User: The target is Maf-like protein: MKILICCSKAFYEKIDFIKKELEEKGHSIILPNSYDNVGREQEMRELGRKEHADWKGQMFRESEEKIKETDALLVLNYEKNGKKNYLGGSTLLEMYDAFKLNKKIFMVNPVPENMLKDEILGLNPIIIENNLEMVK

The starting minibinder is: GYTMADLRATGAKIFELQRELRKAQVGEENTSSKKNLEEYRDDVEDLSALLVILNMKYAEIQAYLAQ

The predicted pose of the binder on its target:
Amino acid sequence: MKILICCSKAFYEKIDFIKKELEEKGHSIILPNSYDNVGREQEMRELGRKEHADWKGQMFRESEEKIKETDALLVLNYEKNGKKNYLGGSTLLEMYDAFKLNKKIFMVNPVPENMLKDEILGLNPIIIENNLEMVK
Amino acid sequence: GYTMADLRATGAKIFELQRELRKAQVGEENTSSKKNLEEYRDDVEDLSALLVILNMKYAEIQAYLAQ
């Protein structure tokens, strides 16, 4: 399958291992927009509010185009700043796009116990509990 | 299908999250802690994204109930 990996920048260090494991199983991997330039968002903030907003809009459009070309999302929801199974707002919006485009959504950990829970459950994610063999 | 209860529940959640978003925005504006700033920025982004989704859901329920 063609798989888009989605997660907070906090989890980018985990992507290389997961990408390698999935590629060995015959999948092809699409990386997050910021994977090769994690500092770009802060650069845009420093240019100004409009520059940052325009850049974020571009990232949303690019993400939608990537999702159209994927078979599935793989969401990496690890712990961040003491929050278990963390799923950020940008990741949530990507999951929503995938849901509307009828793409499969795999998630490595259970749905977070937070104010997003019911909405995330409504997107029908498949919880794989770090078992990459379930991605198929 | 959707019901009026679904519409009211979604509206109530929107209202509560709008309050939480305003609190996070105030925290972002007033904090001097670099760690707290990151956490407030995450909260603002996360709550904003959820509100986008809930507003779309609210509109979908309204359209369903109107047919």

All structures and binding effects here are computational predictions, not measurements.

The first swap is A49→I, where the binder's alanine rests against target G89 and L93. Is this variant expected to keep, gain or lose binding?

Advisor: Likely to lose a great deal. Isoleucine meets the same residues, but the binder shifts, and its V52 and I53 lose target L93 and Y96, respectively. There is probably too little room for a branched side chain.

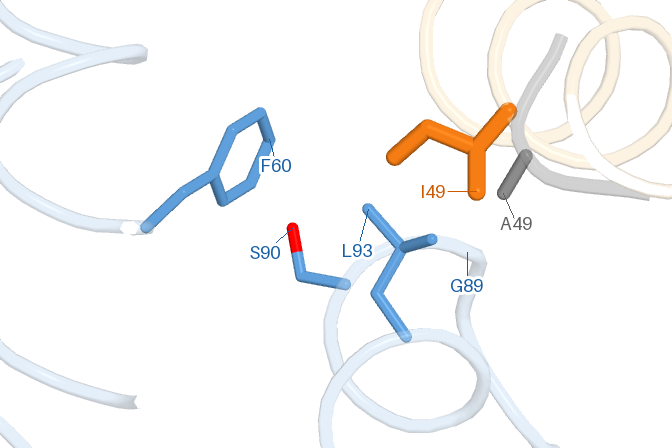
A49→I beside target F60, G89, S90 and L93, with the old side chain gray, the new one orange and target residues blue. Each close-up shows one of several predicted models, with close polar atoms joined by dashes; the text follows the consensus of the predictions, so the two can differ.

User: Binder M56 lies against target Y96. How do you rate M56→D?

Advisor: Beneficial, most likely. Aspartate stays against Y96 and adds a hydrogen bond, plausibly because its carboxylate suits the tyrosine hydroxyl. This variant becomes the current lead.

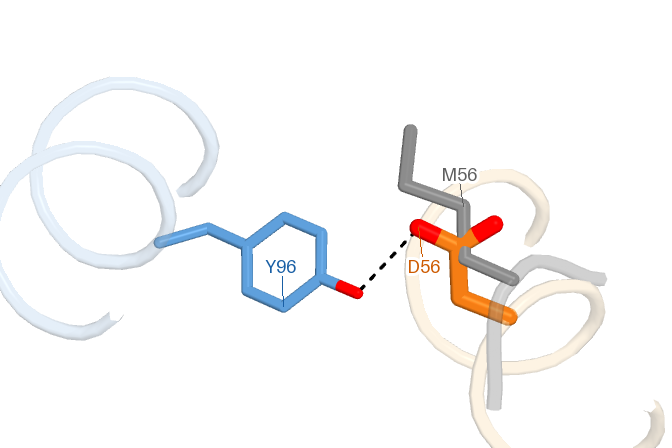
M56→D beside target Y96.

User: Neither V44 nor L47 touches the target steadily. What is expected of V44→I/L47→F relative to the current lead?

Advisor: Likely much impaired. No reliable bound arrangement emerges. The extra bulk may disturb the binder's own packing, but neither swap can be blamed individually.

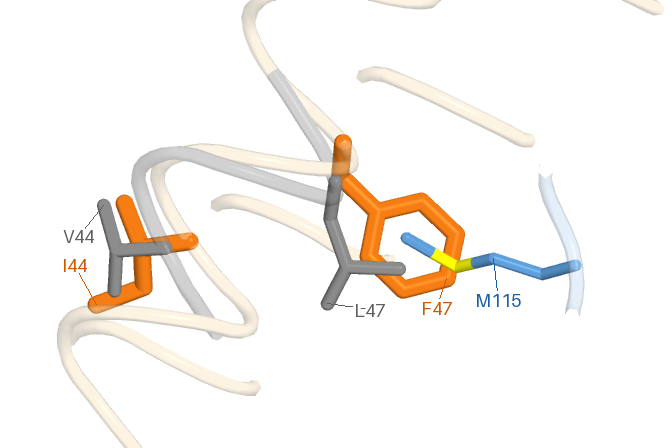
V44→I/L47→F with target M115.

User: Binder I53 nestles against target L92 and Y96. What's the verdict on I53→M?

Advisor: Unfavourable, with weaker predicted binding. Methionine keeps both partners and also reaches target E119 and L123, so the contacts alone don't explain the loss. The stiffer isoleucine may simply fit better.

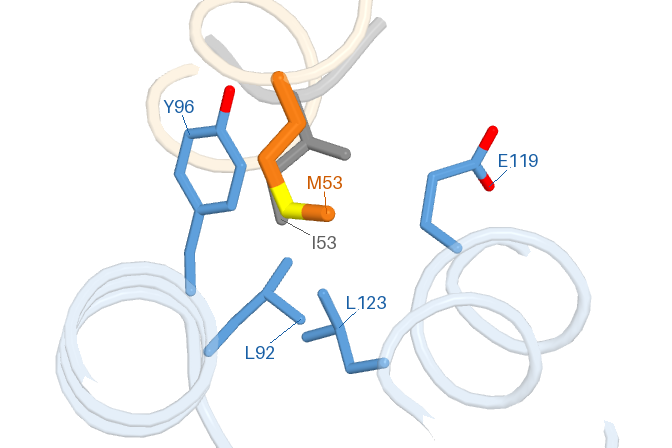
I53→M among target L92, Y96, E119 and L123.

User: Binder E16 touches target M115, while E45 forms a salt bridge with target K56 and a hydrogen bond with S90. Is binding increased, decreased or unchanged by E16→D/E45→V?

Advisor: Sharply decreased, in the prediction, with no dependable placement of the binder. Valine cannot supply either polar interaction, a plausible cause, though this round doesn't separate that from shortening E16.

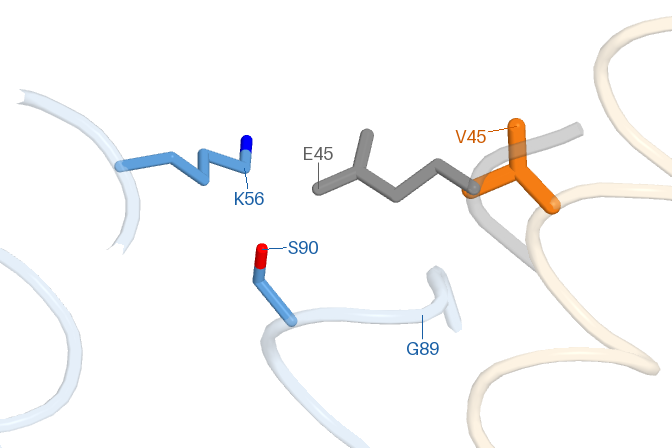
E45→V beside target K56, G89 and S90.

User: Binder L17 leans on target M115 and L116. D46 sits against target Y86 and G88, hydrogen bonding to Y86 and the G89 backbone. Should L17→A/D46→I keep, gain or lose binding?

Advisor: Likely to gain, and both swaps join D56 in the current lead. A17 only grazes M115, while I46 covers G88, G89 and L116. Nearby, binder A49 picks up target L92, L50 trades L92 for M115, and E45 loses its bond to S90. A nonpolar side chain at 46 may suit this patch better than a partly buried charge, but either swap could be responsible.

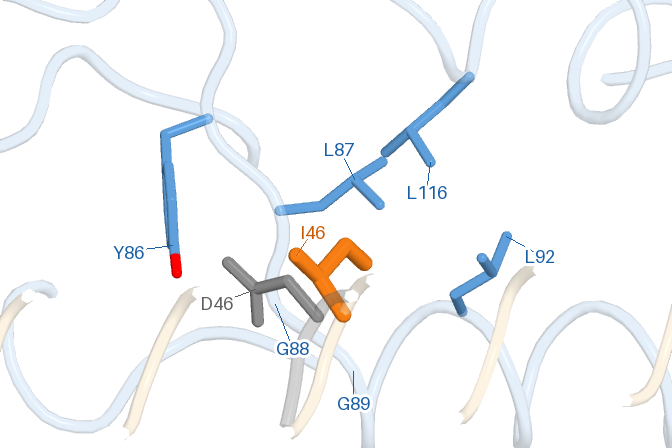
D46→I among target Y86, L87, G88, G89, L92 and L116.

User: Binder K13 hydrogen bonds to the backbone of target M115 and pairs with E119. I53 touches target L92, Y96 and E119. How should K13→H/I53→K compare with the current lead?

Advisor: Likely far worse. H13 keeps the backbone bond but loses the salt bridge. K53 forms its own bridge to E119 and reaches target L123, but leaves L92. The new charge pair apparently cannot repay the combined losses.

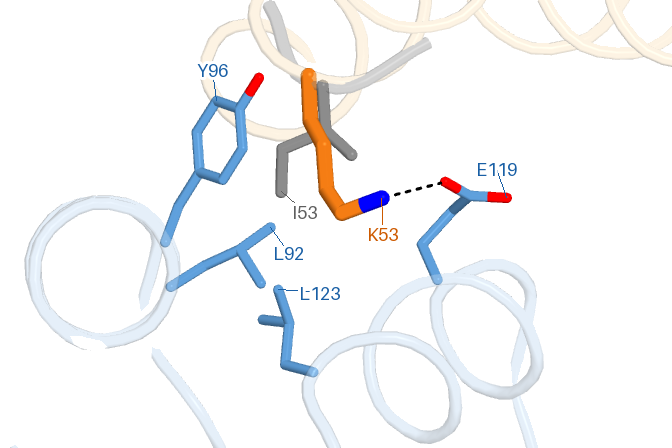
I53→K among target L92, Y96, E119 and L123.

User: Binder E16 rests on target M115. How does E16→Q rate?

Advisor: Neutral, most likely. Glutamine has a similar length and still touches M115, suggesting the charge is dispensable. The current lead retains E16.

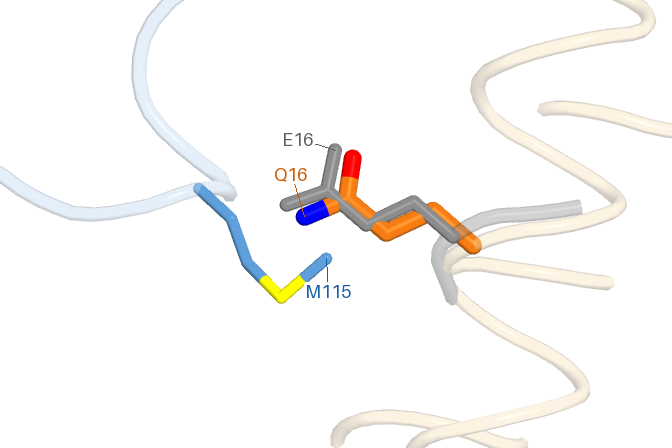
E16→Q beside target M115.

User: At that same M115 contact, what is the expected outcome of E16→N?

Advisor: Likely severely impaired relative to the current lead. Asparagine has no stable target contact, and binder K13 loses its hold on E119 and the M115 backbone. New contacts, including a salt bridge from binder E38 to target K80, suggest the binder settles differently, without making up the loss.

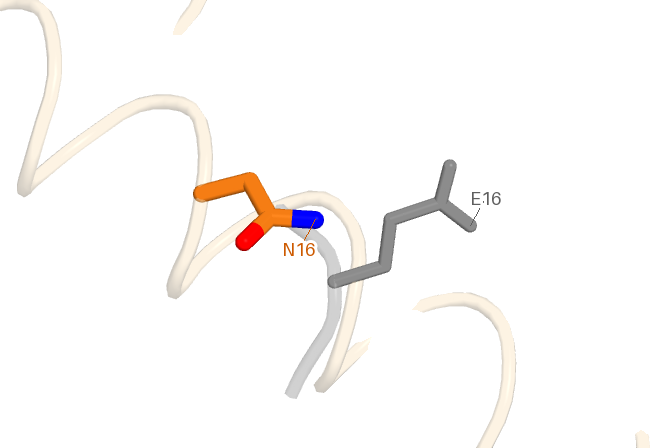
E16→N, with the old binder laid onto the new pose.

User: Binder Q25 has no lasting contact with the target. What's the verdict on Q25→E?

Advisor: Very unfavourable, with much weaker modelled binding. E25 has no steady partner either, yet binder K13 loses the same interactions, and binder R22 comes near the similarly charged target R49. The effect seems indirect, and local contacts don't explain it.

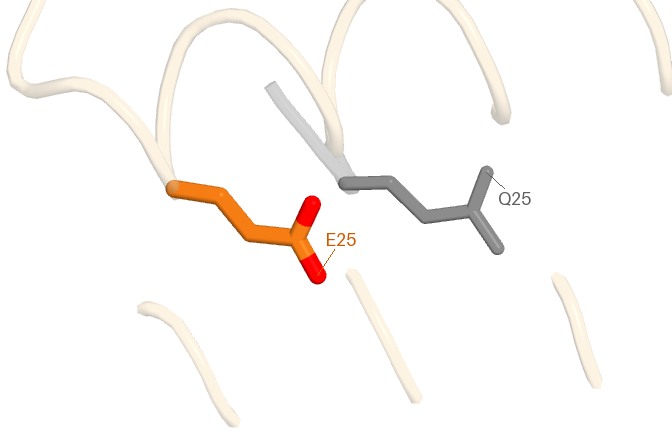
Q25→E, with the old binder superimposed on the new pose.

User: Binder A49 now sits against target G89, L92 and L93. How would you classify the effect of A49→V?

Advisor: Predicted binding is greatly decreased, and no convincing complex forms. Even valine appears too bulky where the binder's helix approaches the target so closely.

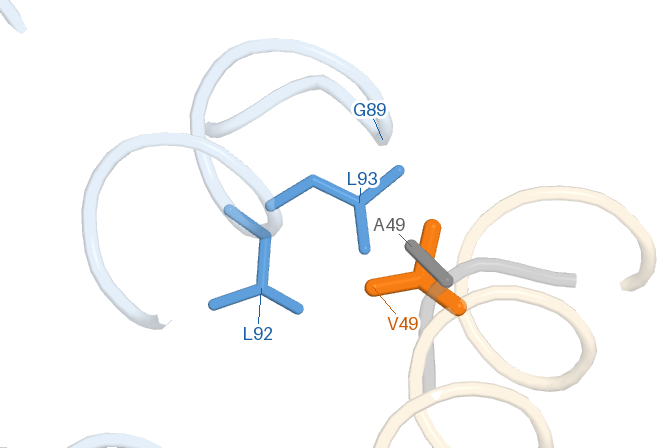
A49→V beside target G89, L92 and L93.

User: K34, in the binder's second helix, makes no consistent target contact. Is K34→P expected to keep, gain or lose binding?

Advisor: Likely to keep it. Proline also stays off the target. It often disrupts helices but seems tolerated here. The swap isn't carried forward.

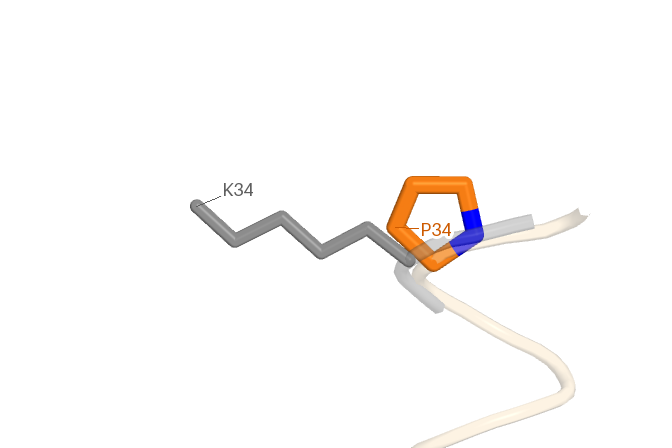
K34→P on the binder.

User: F15, in the first helix, also lacks a steady target partner. How do you rate F15→R?

Advisor: Neutral, most likely, so the current lead stands. Arginine finds no partner either, which probably explains why such different chemistry matters so little.

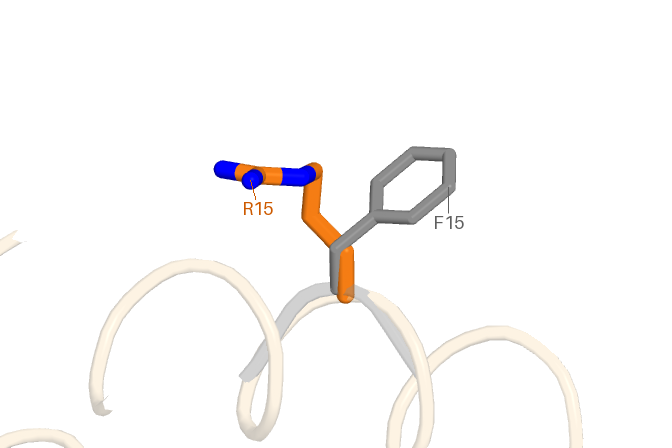
F15→R on the binder.

User: Binder A49 meets target G89, L92 and L93, and D56 hydrogen bonds to target Y96. How should A49→Y/D56→W fare against the current lead?

Advisor: Likely heavily impaired, with no trustworthy binding position. Tyrosine probably overcrowds position 49, and tryptophan removes the carboxylate that bonds to Y96. This round can't apportion the damage.

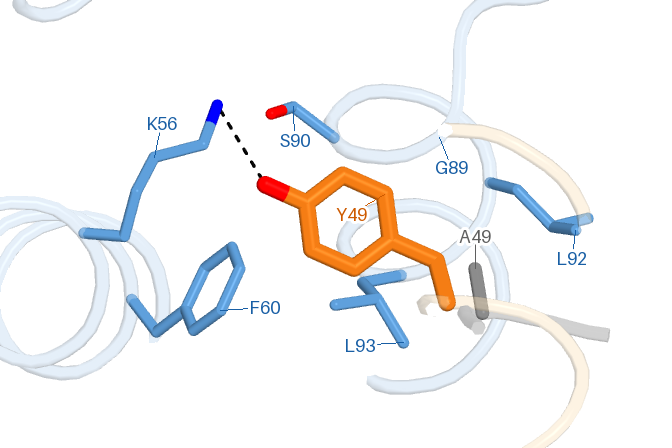
A49→Y among target K56, F60, G89, S90, L92 and L93.

User: Back at binder E16, which touches target M115, what's the verdict on E16→M?

Advisor: Neutral. Predicted binding is about unchanged, and E16 stays. Methionine makes no steady contact, so touching M115 from here seems optional. Binder K13 loses its backbone bond but keeps its E119 salt bridge and adds one to target D118, which may be why methionine fares better than asparagine.

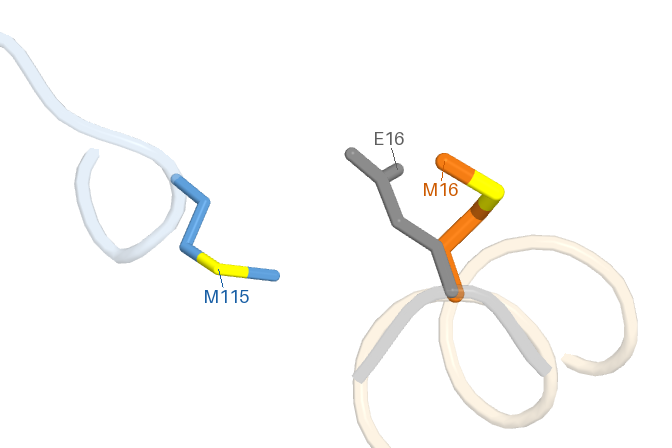
E16→M with target M115.

User: Binder E39 just brushes target N81, and A49 lies against G89, L92 and L93. Does E39→D/A49→K leave binding increased, decreased or unchanged?

Advisor: Decreased, as computed. D39 hydrogen bonds to N81, while K49 keeps G89 and L93 and exchanges L92 for target F60. Binder K13 also loses its backbone bond. Flexible lysine may bend out of the tight space more easily than the other replacements at 49, though its effect isn't isolated from that of D39.

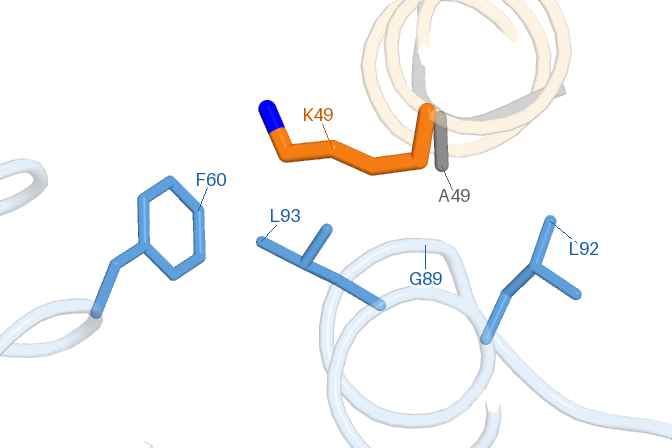
A49→K among target F60, G89, L92 and L93.

User: Which design ranks highest overall?

Advisor: The one carrying L17→A/D46→I/M56→D, predicted to bind far better than the start, with a confidently modelled interface: GYTMADLRATGAKIFEAQRELRKAQVGEENTSSKKNLEEYRDDVEILSALLVILNDKYAEIQAYLAQ

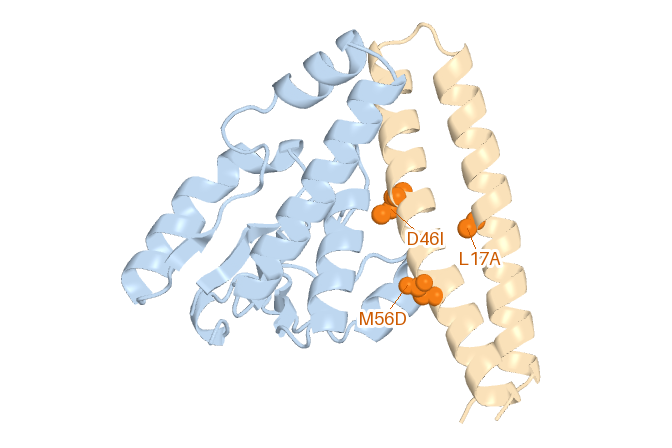
The final complex, with the target pale blue, the binder pale orange and the side chains from L17→A/D46→I/M56→D as orange spheres.

User: What does this target want from a binder?

Advisor: The predictions favor a nonpolar stripe on the binder's second helix, made of I46, A49, L50, V52, I53 and L54, covering the target surface around G88, G89, L92, L93, Y96 and L116. Position 49 does best as a small alanine, and 53 as isoleucine rather than methionine. I46 is favored together with A17.

Polar side chains border that stripe. Binder D56 hydrogen bonds to target Y96, and binder D42, D43 and E45 pair with target K80, K83 and K56. From the first helix, K13 supplies a positive charge for target E119.

Binder positions 15 and 34 tolerate the swaps tried, and 16 accepts glutamine or methionine. The predictions argue against enlarging 49, putting asparagine at 16 or glutamate at 25 and, from paired swaps only, against adding bulk at 44 and 47, charging 53, or removing the charges at 13 and 45.